# An antibody Fv against a DM13 domain-containing protein

The target was a DM13 domain-containing protein from Bacteroidota: MKTMITFMLASLLLVSCIRENTATEDLMEMAPENAALKFSGNFMQGPYGNNVNGRAEIYEKNGTYTLAFNDGFTISNGPDLYVYVSKEQQPSQFVSLGKLKSVNGGQIYTFTSSVNFDEYKYAVVHCQQYNHLFSYALLEKL

The starting Fv, numbered sequentially along each chain, was: VH: EVQLQESGAELMKPGASVKISCKATGYSLTDSKIEWIKQRPGHSLEWIGEILAGFGDTYYNEKVKGKVTFTADASSNTAYMQLSSLTSEDSAVYYCARKHKADVYWGQGTTLTVSS VL: DIELTQSPATLSVTPGDSVSLSCRASQSVSKYLHWYQQKSHESPRLLIKYASTLQSGIPSRFSGSGSGTDFTLSINSVETEDFGVYFCQQDLSSVKTFGGGTKLDIK

Predicted starting complex, target first:
Amino acid sequence: MKTMITFMLASLLLVSCIRENTATEDLMEMAPENAALKFSGNFMQGPYGNNVNGRAEIYEKNGTYTLAFNDGFTISNGPDLYVYVSKEQQPSQFVSLGKLKSVNGGQIYTFTSSVNFDEYKYAVVHCQQYNHLFSYALLEKL
Amino acid sequence: EVQLQESGAELMKPGASVKISCKATGYSLTDSKIEWIKQRPGHSLEWIGEILAGFGDTYYNEKVKGKVTFTADASSNTAYMQLSSLTSEDSAVYYCARKHKADVYWGQGTTLTVSS
Amino acid sequence: DIELTQSPATLSVTPGDSVSLSCRASQSVSKYLHWYQQKSHESPRLLIKYASTLQSGIPSRFSGSGSGTDFTLSINSVETEDFGVYFCQQDLSSVKTFGGGTKLDIK
């Protein structure tokens, strides 16, 4: 009984210390109904990403912002991928919107932060652990 | 007022190289991307690719891979497109274009003629 | 690449007529379809962006409709200055593509 508990505890610790790659399921999330599209741009391949496709879109409704990736979004997998709205392509001043939900498909990231989109001009997919830029999109005003 | 001024018409021989310029006035080149578009006589517009100023990041249409190189010079506020190993198929009008605040601005076009 | 097919290739009209120009995409481009006008010896001019948004400074006789794969540019009461070639363009993908154009001839 002690040996089995010890093996189980060690297994749990190993799993919790390992950063998993991003999910791969084809997501179908959509921006809120009647939200206003304010900015958009195509994802471009960064130095550490490949198979990059899709568009980033910024929607606004009642002071809430949504960063949406369209249905065609794809990117190569990697550990510790995060989604930012950033002043620069290689992110140094940015707002983190959390972990990338999937490397495939439409997905949304909702936030209420006061972001000046004249300054924060990039949507970014970034490996935080290695500071690796996977992809960016220049958010152009509609 | 944003304006894009392209370099003048070029008459070139096959096998040569040419560099076409696109000078931005009224705002900094580094605030947006510059796109390049080709139009052969009697043909539609063909997107060649784009450059994001600042870091010099480029993206090319696969069809022009190895033919075209984009650069930009922030000090002169000018983007450049170099075409190499010219052939008669490179004879066209070449446009630069830029999005700025919801508007799209086009250069006046540079006519390139490649003949023996 | 996403192919855009425009029809008709040429359209001859009398000033005052109303016309519609078609653009069909080989796969959905959502709303990321734009319309340009090009007059002889001039640079293209943006008319309609995002399928239906009239560009600032463009006369209200121009309008756009559609989404997905089928798009229409409409000109209500054509004027003599509307002579030229009309191109659709998509930028849903990172590789932008243009249609083959519709030439509008004024009779």

All structures and binding effects here were model predictions, and experiments might show otherwise.

## The VH and VL contact loops

The first mutant changed L to I at position 52 of VH, with Y to I at 32 and Y to S at 50 of VL. VH L52 had only grazed the target, VL Y32 had engaged target R55 and E57, and VL Y50 had rested against target L142. According to the prediction, the mutant bound far worse than the starting design. It could not be placed confidently, perhaps because it lacked both aromatic rings.

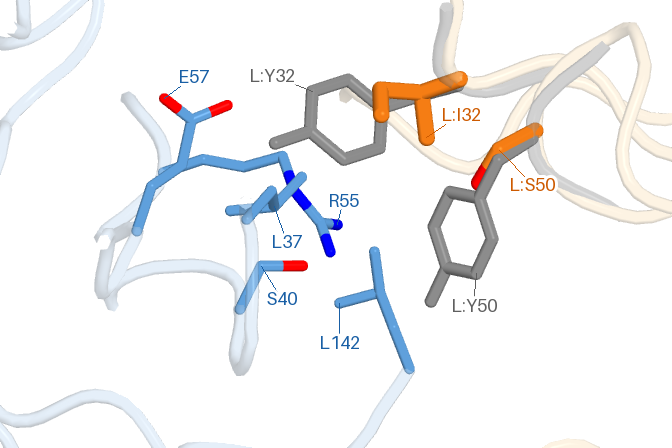
VL Y to I at 32 and Y to S at 50, overlaid on the earlier pose near target R55, E57 and L142, with old side chains gray, new ones orange and target residues blue. Dashes in these pictures mark polar contacts in a single prediction; the text counts only contacts that most of the models share.

Next, VH changed from D to S at position 57 and K to N at 101. D57 had hydrogen-bonded to target Q89 and Y136, while K101 had no steady partner. Predicted affinity improved, and both edits were kept. S57 retained the Y136 bond and N101 brushed target K141, contacts that did not explain the gain.

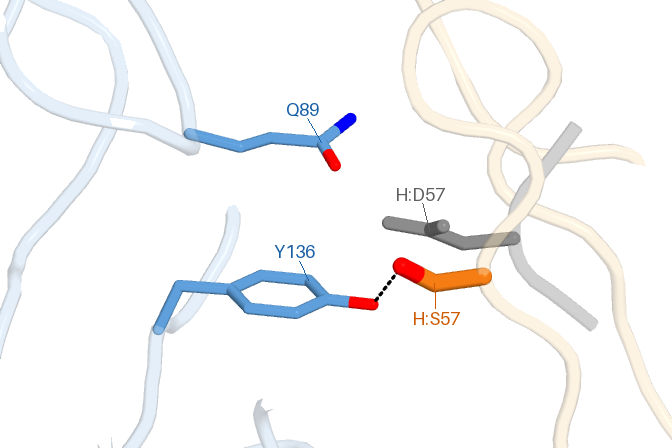
VH D to S at 57, with target Q89 and Y136.

Three VL edits followed: L to Y at position 92, S to N at 94 and K to H at 96. The L92 backbone and K96 had hydrogen-bonded to target N42, which S94 only skimmed. Set against the best design so far, this mutant was a much stronger predicted binder, and all three edits were carried forward. Y92 lay against target R55 and bonded to N70, N94 bonded to the target backbone at F43 and G54, and H96 made little contact. VH L52 and S57 also closed onto target M44, suggesting a better seating of both chains.

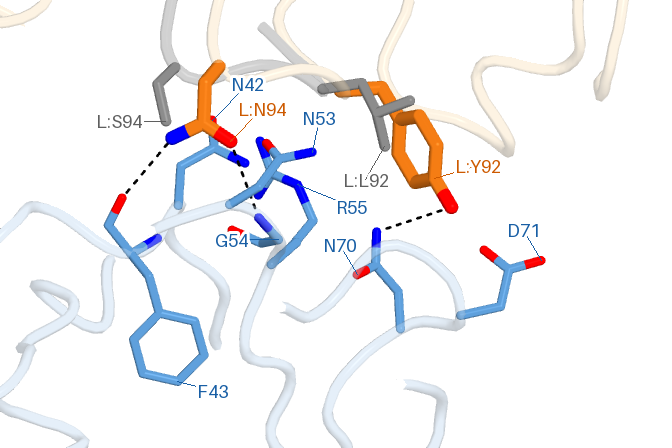
VL L to Y at 92 and S to N at 94, with target F43, G54, R55 and N70.

Another mutant paired N to Q at VH position 101 with N to Y at VL position 94. N101 had bonded to target E140 and K141, and N94 to target F43 and G54. Computed binding was far worse than that of the best design so far. The pose shifted and both positions lost their hydrogen bonds, possibly because the larger side chains fitted poorly.

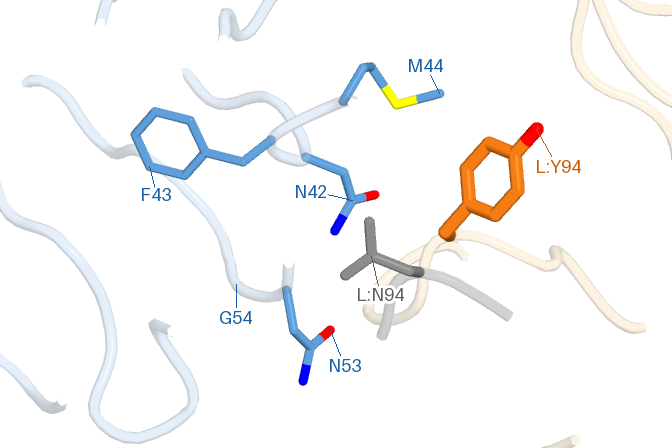
VL N to Y at 94, with target N42, F43 and G54.

VH then changed from G to S at position 54 and S to R at 57. G54 had grazed target Q89, while S57 had touched target M44 and bonded to Y136 and the Q45 backbone. The prediction had this mutant binding far worse than the best design so far. No reliable pose emerged; arginine may have overfilled the serine's space.

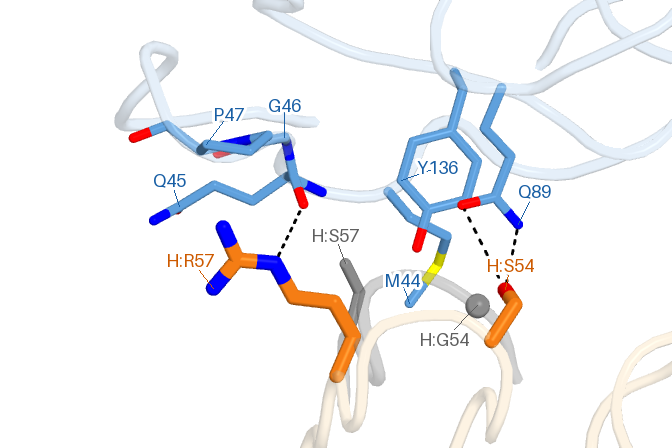
VH G to S at 54 and S to R at 57, with target M44, Q45, Q89 and Y136.

The next edits were G to D at position 54 and F to I at 55 of VH, plus Y to Q at 32 of VL. Beside the lightly engaged G54, F55 had nestled against target P47, Q89, Q90 and L133; Y32 had bonded to target S40 and E57. Predicted affinity fell sharply. The placement became uncertain, plausibly from losing two broad aromatic surfaces.

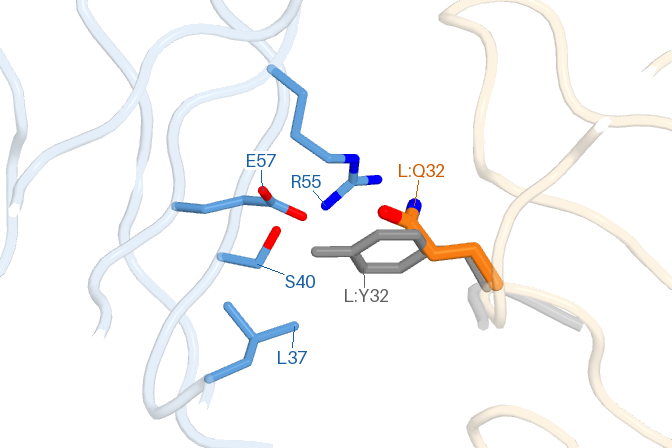
VL Y to Q at 32, overlaid on the earlier pose near target S40, R55 and E57.

## CDR-H3 and CDR-L3

A single edit, N to W at VH position 101, replaced the partner of target E140 and K141. Set against the best design so far, the mutant was a weaker predicted binder. W101 leaned on target F39, D118 and K141, but that packing apparently could not replace the hydrogen bonds.

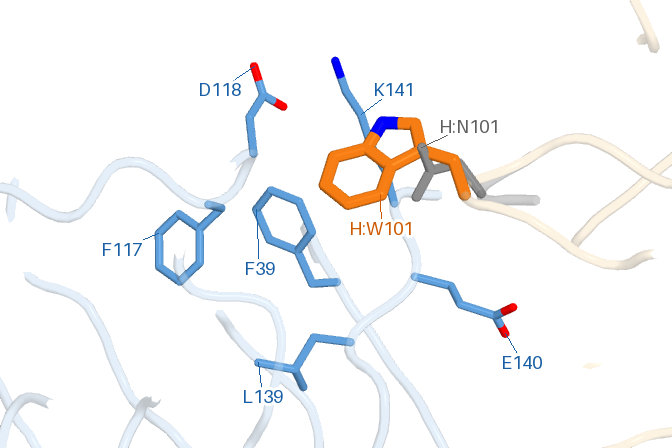
VH N to W at 101, with target F39, D118 and K141.

N to F at VL position 94 altered the residue bonded to target F43 and G54. Modelled binding was far worse than that of the best design so far. F94 met target M44, while VH L52 and S57 lost it. A ring unable to hydrogen-bond probably suited this stretch of target backbone poorly.

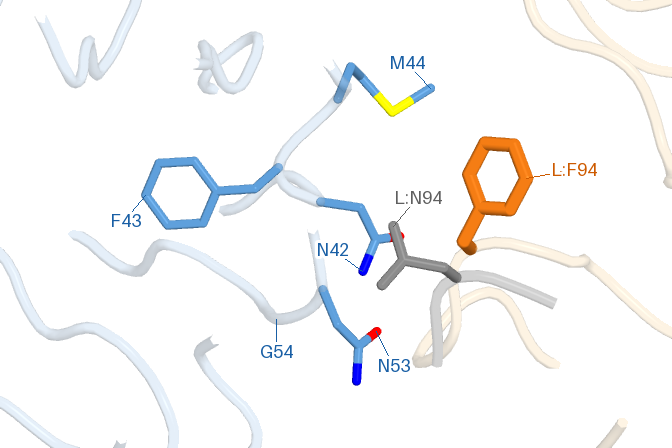
VL N to F at 94, with target F43, M44 and G54.

VL next changed from S to R at position 93 and N to R at 94. S93 had brushed target N42, while N94 had bridged target F43 and G54. According to the prediction, binding was far worse. R93 made little contact, R94 kept the F43 bond but not the G54 bond, and VL Y92 lost its hold on target R55. Asparagine's short reach may have mattered as well as its polarity.

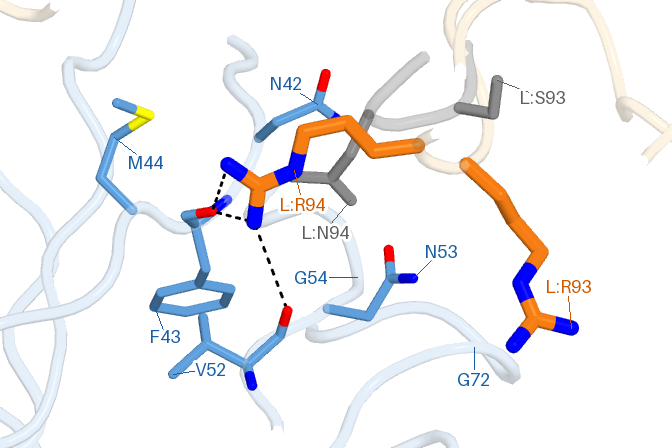
VL S to R at 93 and N to R at 94, with target N42, F43, N53 and G54.

A to G at VH position 102 trimmed a residue that had touched target L142 and shared a backbone hydrogen bond with target K141. Predicted affinity improved, and the edit was kept. G102 only grazed K141, so the contacts did not explain the gain; glycine's backbone freedom may have eased the loop.

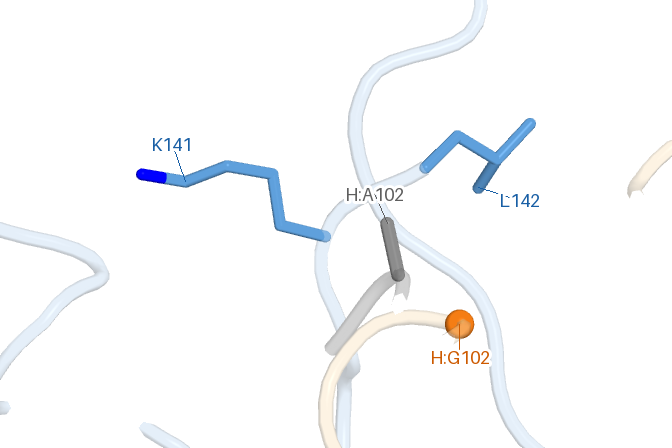
VH A to G at 102, with target K141 and L142.

## CDR-H2 and the surrounding loops

S to R at VH position 57 was then combined with Y to L at VL position 32. S57 had bonded to target Q45 and Y136, and Y32 to target S40 and E57. Against the best design so far, this was a much weaker predicted binder. It had no dependable pose, which could reflect arginine's bulk, leucine's lack of a hydroxyl, or both.

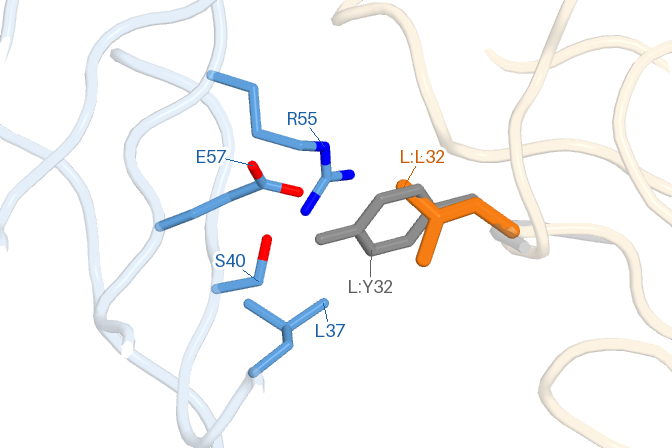
VL Y to L at 32, overlaid on the earlier pose near target S40, R55 and E57.

Another mutant carried E to K at VH position 50 and Y to E at VL position 92. E50 had touched target M44, and Y92 target R55 and N70. Computed binding was far worse than that of the best design so far. In a different pose, K50 and E92 formed salt bridges with target D71 and R55, respectively, which apparently did not make up for the original fit.

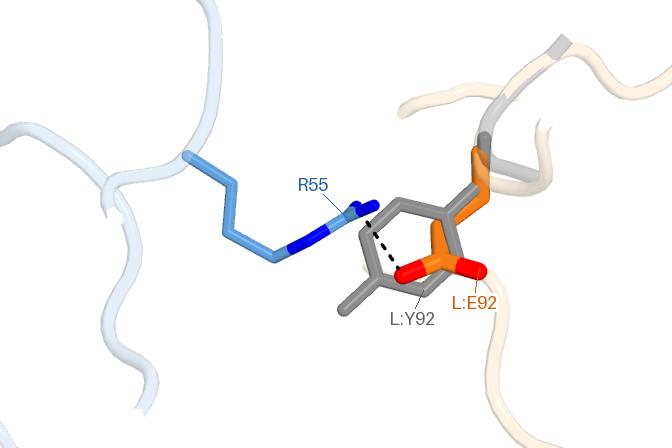
VL Y to E at 92 beside target R55, with the old binder overlaid on the new pose.

Next came Y to W at VH position 59 and S to D at VL position 93. Y59 had rested on target M44, and S93 had skimmed target N42. The mutant was predicted to bind far worse than the best design so far. W59 moved to target Q45, D93 stayed peripheral, and VH bonds to target Y122 and Q89 disappeared, suggesting that VH had been unseated.

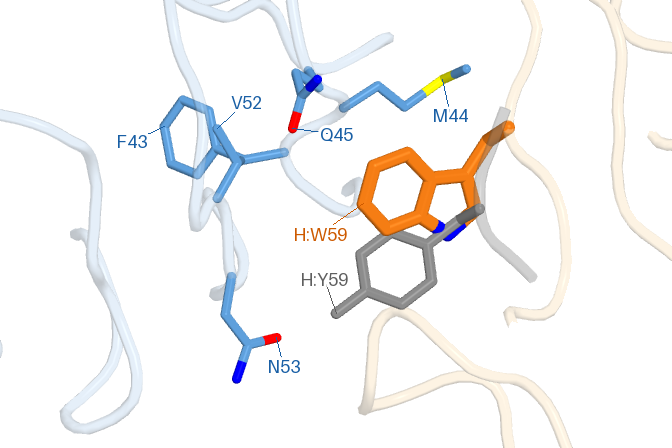
VH Y to W at 59, with target M44 and Q45.

VH then changed from G to V at position 56 and N to L at 101. G56 had brushed target Y136, and N101 had bonded to the target backbone at K141. Predicted affinity was greatly reduced. V56 found no steady partner, L101 lost the bond, and packing around target M44 thinned. Either edit could have been responsible.

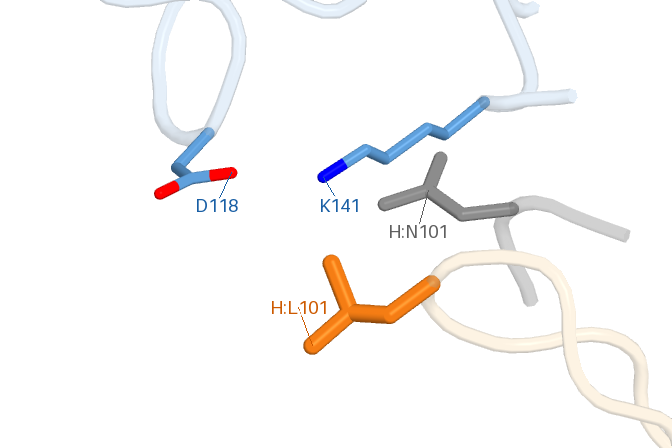
VH N to L at 101 near target D118 and K141, with the old binder overlaid on the new pose.

A to F at VH position 53 enlarged a residue whose backbone had bonded to target Q89. The mutant was a roughly equivalent predicted binder to the best design so far, and the edit was not kept. F53 made the same bond, so the side chain probably contributed little.

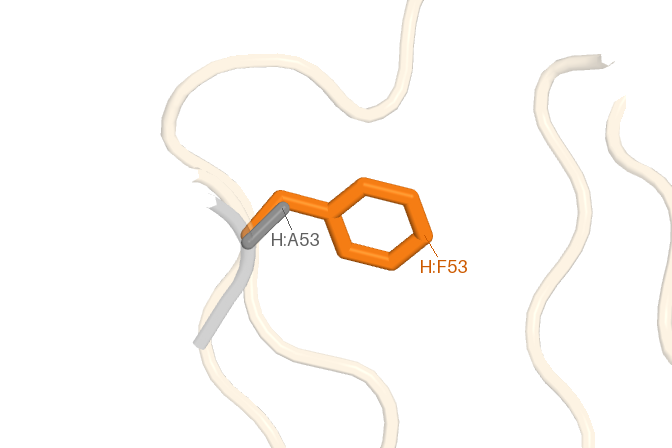
VH A to F at 53, with no target residue close enough to draw.

S to N at VH position 57 changed the contact with target M44, Q45 and Y136. Modelled binding was far worse than that of the best design so far. N57 bonded to target Q89 and Y136, as the original aspartate had, but lost M44 and Q45. Serine's small size probably allowed a closer approach.

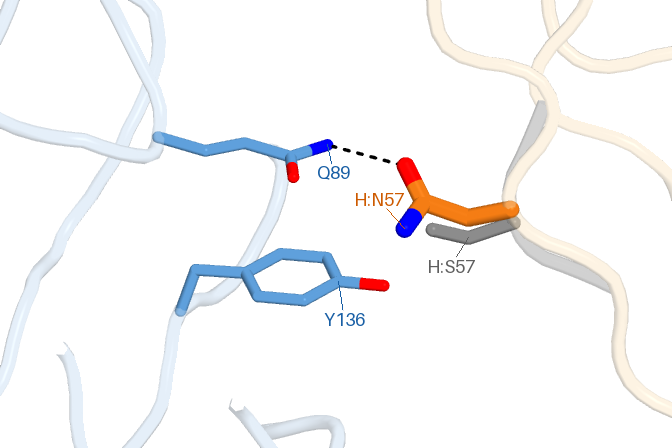
VH S to N at 57 near target Q89 and Y136, with the old binder overlaid on the new pose.

A further VH mutant combined E to K at position 50, L to P at 52 and Y to W at 59. All three old residues had touched target M44, and L52 also target Y136 and L138. According to the prediction, it bound far worse than the best design so far. No trustworthy pose formed, perhaps because charge reversal, proline's rigidity and added bulk disrupted the M44 site.

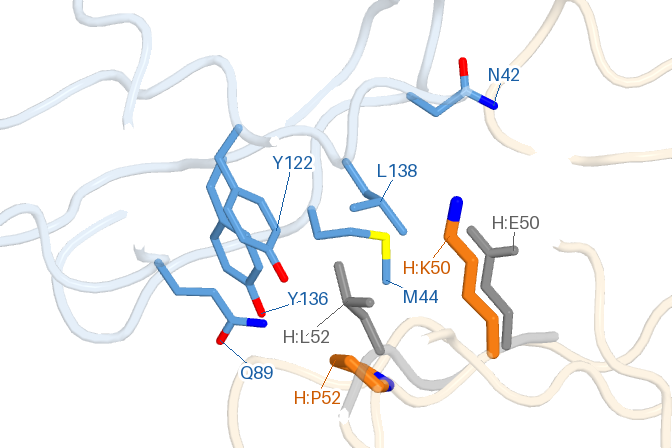
VH E to K at 50 and L to P at 52, overlaid on the earlier pose near target M44, Y136 and L138.

## The whole interface

The best design overall carried VH S57, N101 and G102 with VL Y92, N94 and H96, and was predicted to bind far better than the start, with a confidently modelled interface: VH: EVQLQESGAELMKPGASVKISCKATGYSLTDSKIEWIKQRPGHSLEWIGEILAGFGSTYYNEKVKGKVTFTADASSNTAYMQLSSLTSEDSAVYYCARKHNGDVYWGQGTTLTVSS VL: DIELTQSPATLSVTPGDSVSLSCRASQSVSKYLHWYQQKSHESPRLLIKYASTLQSGIPSRFSGSGSGTDFTLSINSVETEDFGVYFCQQDYSNVHTFGGGTKLDIK

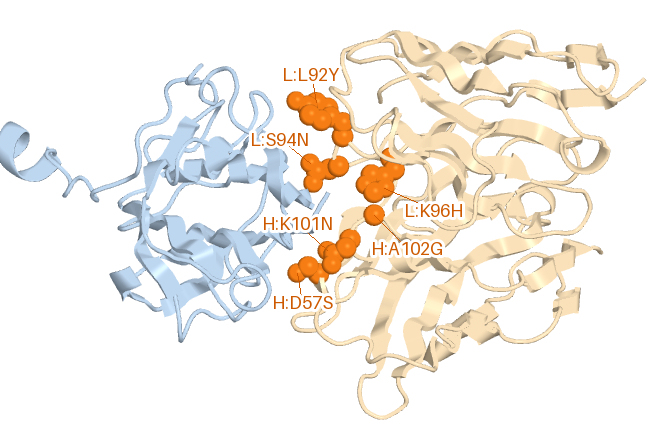
The final complex, with the target pale blue, the binder pale orange and the changed side chains as orange spheres.

In VH, the predictions favored E50, L52 and Y59 around target M44, aromatic F55 against target P47 and L133, and a small hydrogen-bonding serine at 57. They also favored asparagine at VH 101, reaching the target backbone at K141, with glycine beside it. VH D31, never edited, added a salt bridge to target K121.

In VL, they favored tyrosines at 32 and 92, which combined packing against target R55 with hydrogen bonds, Y50 against target L142, and a short amide at 94 for the target backbone at F43 and G54.

Single edits argued most directly against enlarging VH 57 or placing aromatic rings at VH 101 or VL 94. Combined edits suggested also avoiding the loss of contact aromatics, or new charges that traded the fit around target M44 and R55 for salt bridges.